Reading a minibinder interface, one substitution at a time

The target is thymidylate kinase from Hyphomicrobiales.

Target sequence: MTDRVIALDGHDGAGKTTLARLLADSVGAQYLRPFGNSHGAALMLAYNSGDSEGVLNAGLRGIAEALDRAAGRPVVLDRGWLTIATLVPADFFRARWRLWTPTALLWCDLPTTLQRLAQRKDEKPEATAWHEDFLVRYKDRRLLCEGPTIRTDMNDLNHCLDKLRSYFGEIGRGS

Starting binder: GKLGYSDLMNKSDLSPEELAAFEAIVAYFDAFHALKPSKEESKELAKKVADAKTLPEQAKVIKEALEEARRERGL

A model of the two together, with the target as the first chain:
């Protein structure tokens, strides 16, 4: 496989979409959302039904289809397997997951998360505890991830982009 | 917590048809779940949803499951 793939993952408000689009433009890669389609609907329904097998299946299909659509060209995924890892028990995920991609975690603390999400005018706010729960999940699940964690609450946009470009270059030099 | 569409999708990336389909999916599924479907009903719907290739196809599948579930219950 000669495809160069990076997933940018993280909780709401971490800056995934902005940085993924900027990175893709900067390195001439495609921008794809594995779960911005019918696979995302299946994922949402499985999670909300408590169906962990369904979550893994939808996650796998979404990522596999995105990689197929990339057709061997460089691609930046807006979310990937780390999202799926947060939606099921950690042991359940570790025992069953097989489709890995290089992944950078975009992360910011709870106050920054709440501040950024409060600026979104057309969304119903989630409870603070819900956001805190997912931040804890990402912090735990990033232990599965060999890629960097990018603190978007401590670094400006250009600095975060530079780190992501550097990591993407490292992936491309893999033998 | 409930996983919402804004966590996974960007509305500006969806065509008008896709956005309408997604909103219908949410509404139909909530109505279906409110009928307290059996394990078998839920499993059958999950498979059809996973096999559908597009958001409009998923909306259709869920709507049909909802209508069948209502008919079976005399609603």
């Amino acid at each position: 496989m000669t495809d160069r793939v990076i997933a940018l993952d993280g909780h709401d408000g971490a800056g995934k979409t902005t940085l993924a689009r900027l990175l893709a433009d900067s390195v001439g890669a495609q921008y794809l959302r594995p779960f911005g389609n019918s696979h995302g609907a299946a994922l949402m329904l499985a999670y909300n039904s408590g169906d962990s097998e369904g979550v893994l299946n939808a996650g796998l299909r979404g990522i596999a289809e995105a990689l197929d659509r990339a057709a061997g060209r460089p691609v930046v995924l807006d979310r990937g397997w780390l999202t799926i890892a947060t939606l099921v028990p950690a042991d359940f995920f570790r025992a069953r997951w097989r489709l890995w991609t290089p992944t950078a975690l975009l992360w910011c603390d709870l106050p920054t998360t709440l501040q950024r999400l409060a600026q979104r005018k057309d969304e119903k706010p989630e409870a603070t505890a819900w956001h805190e729960d997912f931040l804890v999940r990402y912090k735990d699940r990033r232990l599965l991830c060999e890629g960097p964690t990018i603190r978007t609450d401590m670094n400006d946009l250009n600095h975060c982009l530079d780190k992501l470009r550097s990591y993407f270059g490292e992936i491309g030099r893999g033998s | 917590g409930k996983l919402g569409y804004s966590d996974l999708m960007n509305k500006s990336d969806l065509s008008p048809e896709e956005l309408a389909a997604f909103e219908a999916i949410v509404a139909y599924f909530d109505a279906f779940h409110a009928l307290k479907p059996s394990k078998e009903e839920s499993k059958e719907l999950a498979k059809k949803v996973a096999d559908a290739k597009t958001l409009p196809e998923q909306a259709k599948v869920i709507k049909e499951a909802l209508e069948e579930a209502r008919r079976e219950r005399g609603l």

Every structure and binding outcome here is a computed prediction, not a measurement.

1. Problem: Binder L55, in helix 3, rests against target N37 and S38. What would you expect from L55T? Solution: A large decline in predicted binding, with no reliable bound pose. Threonine is shorter and more polar, and probably cannot cover this patch as leucine does. The starting binder remains the working design.

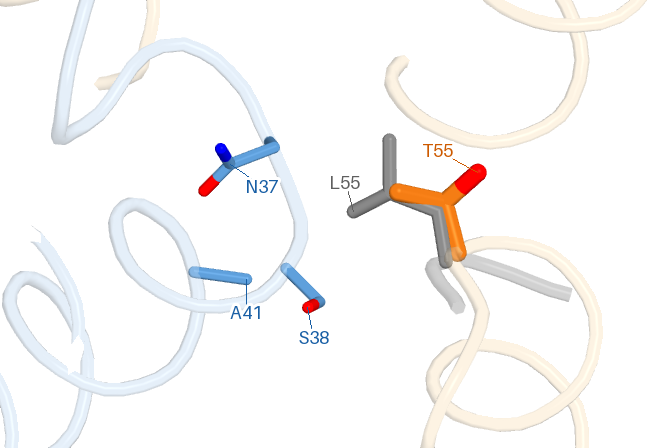
L55T beside target N37, S38 and A41, with the old side chain gray, the new one orange and target residues blue. The close-ups each come from a single predicted structure, whose polar contacts are dashed; a bond that most other predictions lack is treated as absent in the text.

2. Problem: Binder F22, in helix 1, lies against target A41 and M44. Is binding lost with F22I? Solution: Yes, predicted binding falls sharply, and the binder's placement becomes uncertain. Isoleucine is still hydrophobic, so the ring's reach or shape seems to matter.

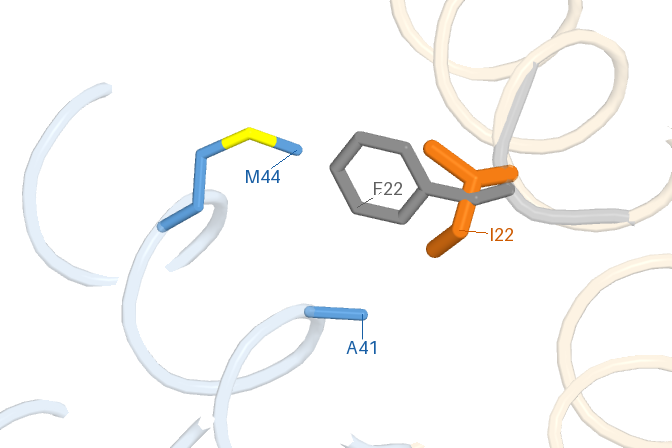
F22I overlaid on the earlier pose, near target A41 and M44.

3. Problem: Binder H33, in helix 1, has no consistent contact with the target. Can I order H33M without worrying? Solution: No, binding is predicted to drop. No dependable pose emerges, and the contacts do not explain why.

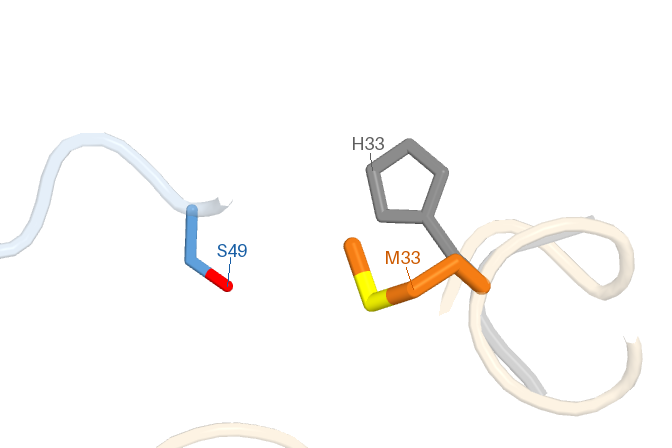
H33M overlaid on the earlier pose, near target S49.

4. Problem: Binder loop residue L3 nestles against target M44, Y47 and L87, with a backbone hydrogen bond to N48. Does L3S make a weaker binder? Solution: Yes, far weaker in the prediction, with no convincing complex. Small, polar serine likely leaves this hydrophobic patch unfilled.

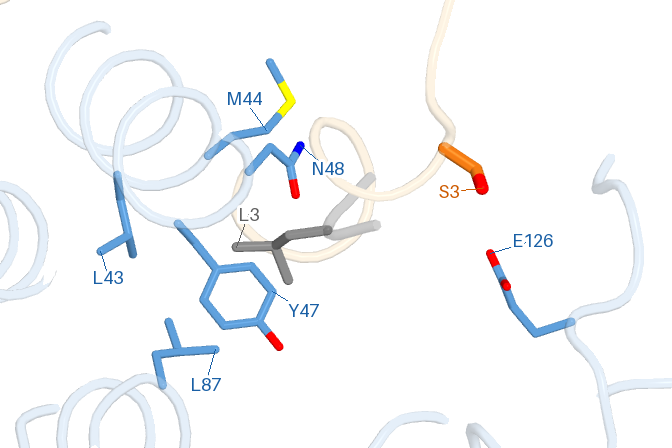
L3S overlaid on the earlier pose, among target M44, Y47, N48 and L87.

5. Problem: Say we put K53I into the binder, at a loop position whose backbone hydrogen-bonds to target S38. Gain, loss or no real change? Solution: A large predicted loss, leaving the pose unresolved. A backbone contact alone does not explain this, though branched isoleucine may distort the loop.

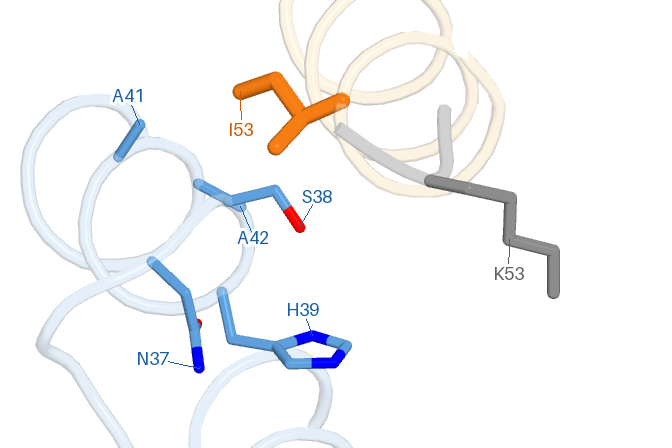
K53I overlaid on the earlier pose, near target N37, S38 and H39.

6. Problem: Binder loop residue L14 only grazes target G36. What would you anticipate from L14D? Solution: A steep decline in modelled binding, and no trustworthy pose. So faint a contact hardly accounts for it; perhaps leucine supports the binder's own loop in a way charged aspartate cannot.

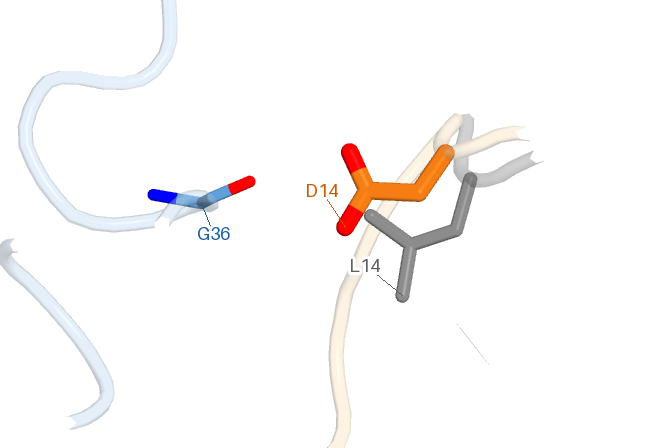
L14D overlaid on the earlier pose, beside target G36.

7. Problem: G1, at the binder's tip, brushes target Y47, N48 and W130. Does G1S cost any binding? Solution: No, predicted binding is preserved. Serine skims target Y47 and W130, and binder D7 gains a salt bridge to target R120, without evident benefit. The substitution is not kept.

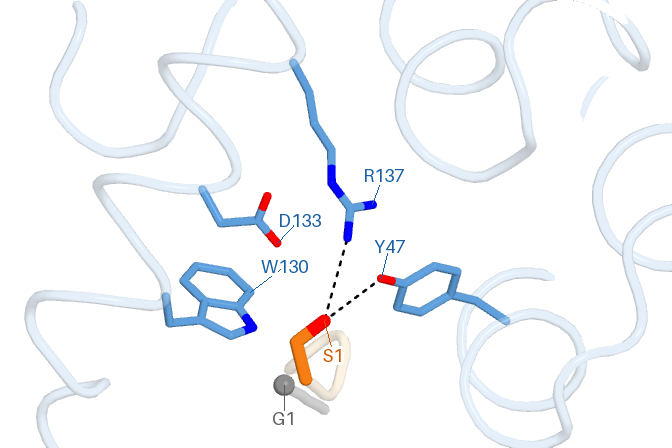
G1S near target Y47, W130, D133 and R137.

8. Problem: Binder loop residue N10 lightly touches target R33. Is N10D safe to order? Solution: Yes, binding is expected to hold steady. Aspartate just reaches target R21 and R33, probably too loosely for the opposite charges to help. The working design is unchanged.

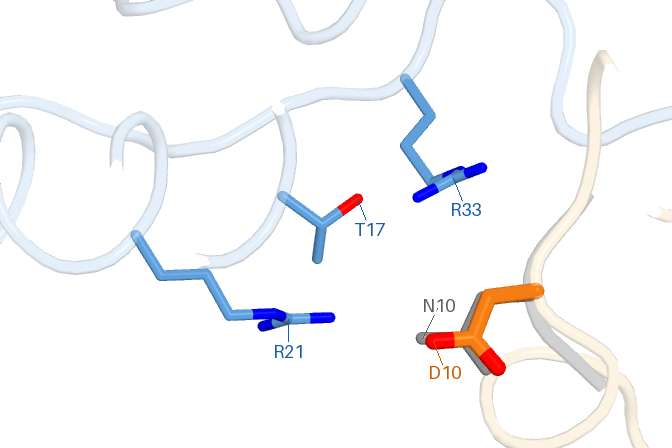
N10D near target T17, R21 and R33.

9. Problem: Binder loop residue D7 sits near target D12 and makes a backbone hydrogen bond to target R79. Might D7Y weaken binding? Solution: No, it is predicted to be much stronger. Tyrosine hydrogen-bonds to target H11 and presses against H11, D12, R79, W130 and F134, while binder K2 gains a backbone hydrogen bond to target W130. Removing repulsion between two negative charges and filling an aromatic pocket probably both help. D7Y enters the working design.

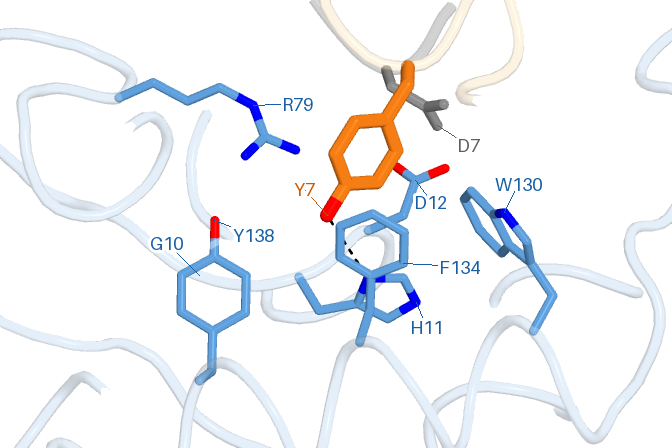
D7Y among target H11, D12, R79, W130 and F134.

10. Problem: Binder Q58, in helix 3, leans on target S38 and hydrogen-bonds to its backbone. With Q58N, do we get a gain, a loss or neither? Solution: A large computed loss. Asparagine still touches target S38 but loses the hydrogen bond, presumably because it is one carbon shorter. Binder L3 also loses its packing against target M44.

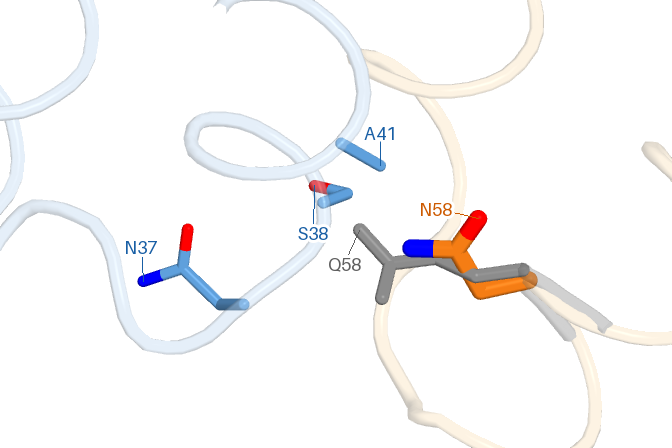
Q58N near target N37, S38 and A41, with the old binder overlaid on the new pose.

11. Problem: Binder loop residue M9 lies along target G36 and N37. What would you expect if you tried M9I? Solution: An improvement in predicted binding. Isoleucine contacts target G36, G40 and A41, and its compact shape likely fits closely over these small residues. The working design becomes D7Y+M9I.

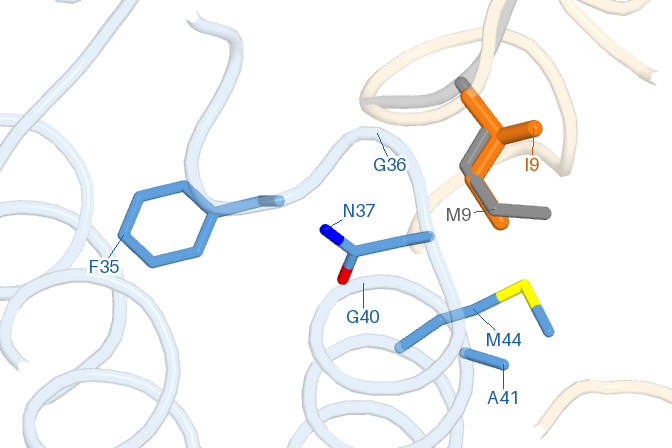
M9I beside target G36, N37, G40 and A41.

12. Problem: Binder Y7 hydrogen-bonds to target H11 and fits among H11, D12, R79 and W130. Is binding lost with Y7L? Solution: Yes, modelled binding declines. Leucine contacts target D12, R79 and W130, with a backbone hydrogen bond to R79, but no longer engages H11. This suggests that tyrosine's ring and hydroxyl offer more than the mere absence of charge.

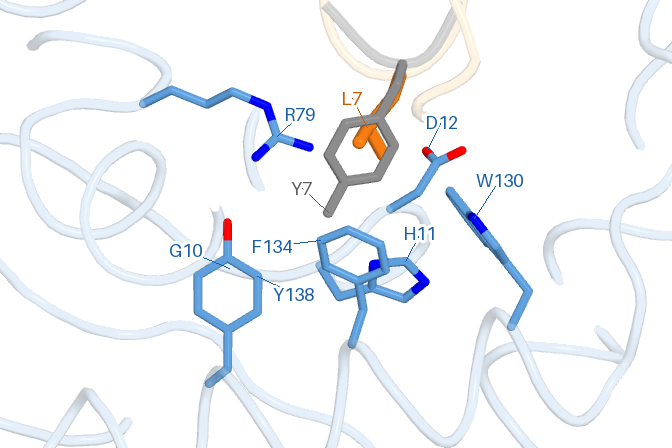
Y7L among target H11, D12, R79 and W130.

13. Problem: Binder Q58 still holds the backbone of target S38. Can I order Q58R without risking binding? Solution: No, predicted binding drops steeply, and no clear pose remains. With both shorter asparagine and longer, charged arginine faring badly, the site appears to need glutamine's particular reach and hydrogen bonding.

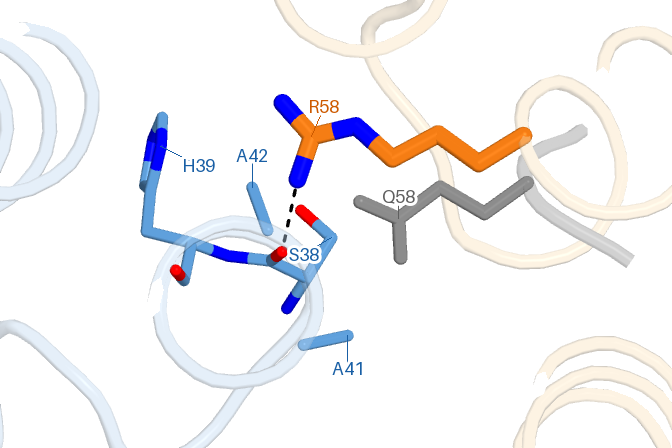
Q58R near target S38, H39, A41 and A42.

14. Problem: Binder A46, in helix 2, scarcely reaches target D51. Would A46V make this a weaker binder? Solution: No, a much stronger one in the prediction. Valine settles against target A46 and D51, its two extra methyl groups plausibly closing a gap. The working design becomes D7Y+M9I+A46V.

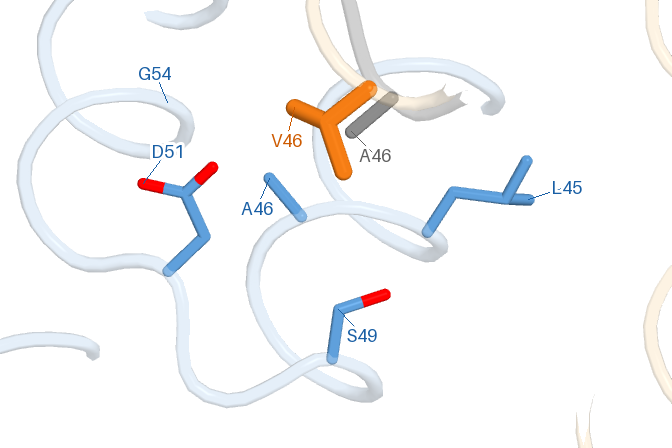
Binder A46V near target L45, A46, S49 and D51.

15. Problem: Binder I62, in helix 3, rests on target L45. Say we build I62V: gain, loss or no real change? Solution: No real change is predicted. Valine only skims target L45, but binder I25 now packs there, and binder Y7 gains a backbone hydrogen bond to target R79. These shifts may compensate. The working design keeps I62.

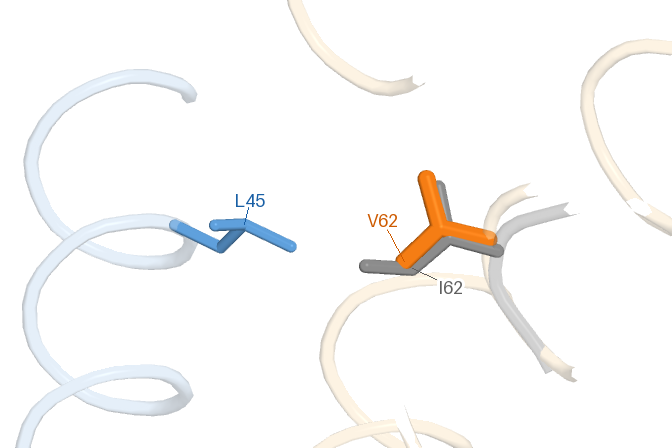
I62V beside target L45.

16. Problem: Binder I25, in helix 1, makes glancing contact with target A41, M44 and L45. What would you anticipate from I25W? Solution: Essentially no change in computed binding. Tryptophan lies against target A41 and L45, and binder L45 and V46 also gain contact with target L45. However, binder Y5 loses its packing against target M44, as does binder I9 against target G40. The trade seems to cancel out, and I25 stays.

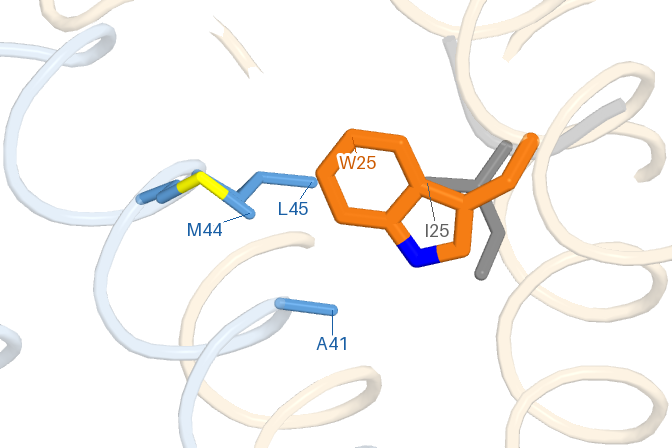
I25W near target A41, M44 and L45.

17. Problem: Binder loop residue T54 grazes target S38. Does binding suffer with T54S? Solution: No, it is predicted to be preserved. Serine keeps the light touch, while binder K53 loses its backbone hydrogen bond to target S38, suggesting that bond is dispensable here. The substitution is not carried forward.

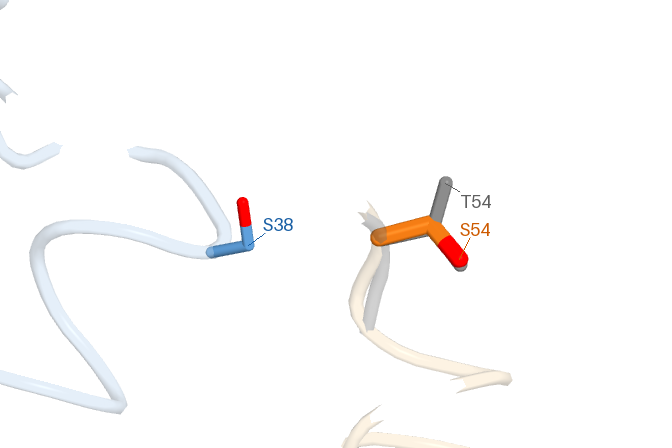
T54S beside target S38.

The best mutant overall is D7Y+M9I+A46V, predicted to bind far better than the start, with a confidently modelled interface.

Final binder: GKLGYSYLINKSDLSPEELAAFEAIVAYFDAFHALKPSKEESKELVKKVADAKTLPEQAKVIKEALEEARRERGL

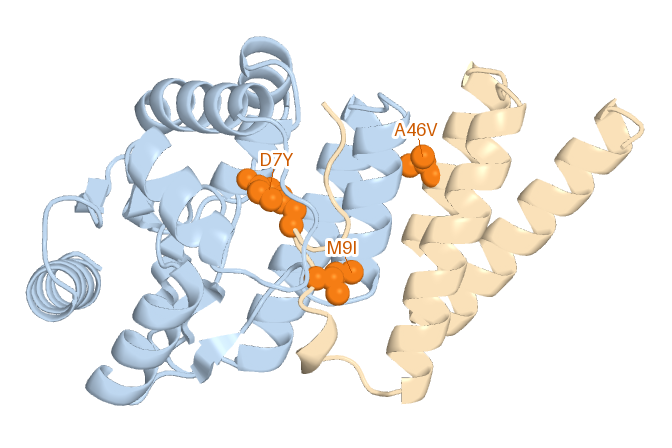
The final complex, with the target pale blue, the binder pale orange and side chains that differ from the start as orange spheres.

So what does this target want? In the binder's opening loop, the predictions favor leucine at 3 for the hydrophobic patch of target M44, Y47 and L87, tyrosine at 7 for the pocket around target H11 and W130, and compact isoleucine at 9 over target G36, G40 and A41. Further along, they favor valine at 46 against target A46 and D51, with leucine at 55 and glutamine at 58 holding target S38. Binder L8, F29 and V49 add packing, and binder K43 and D51 form salt bridges with target D51 and R61, respectively, though no mutant tests these.

The predictions disfavor a negative charge beside target D12, small polar residues at binder positions 3 and 55, and a shorter or charged replacement for binder Q58. They also favor keeping binder L14, F22, H33 and K53, even where contacts give little warning of their importance. Binder positions 1, 10, 25, 54 and 62 tolerate the substitutions tried, with no predicted gain.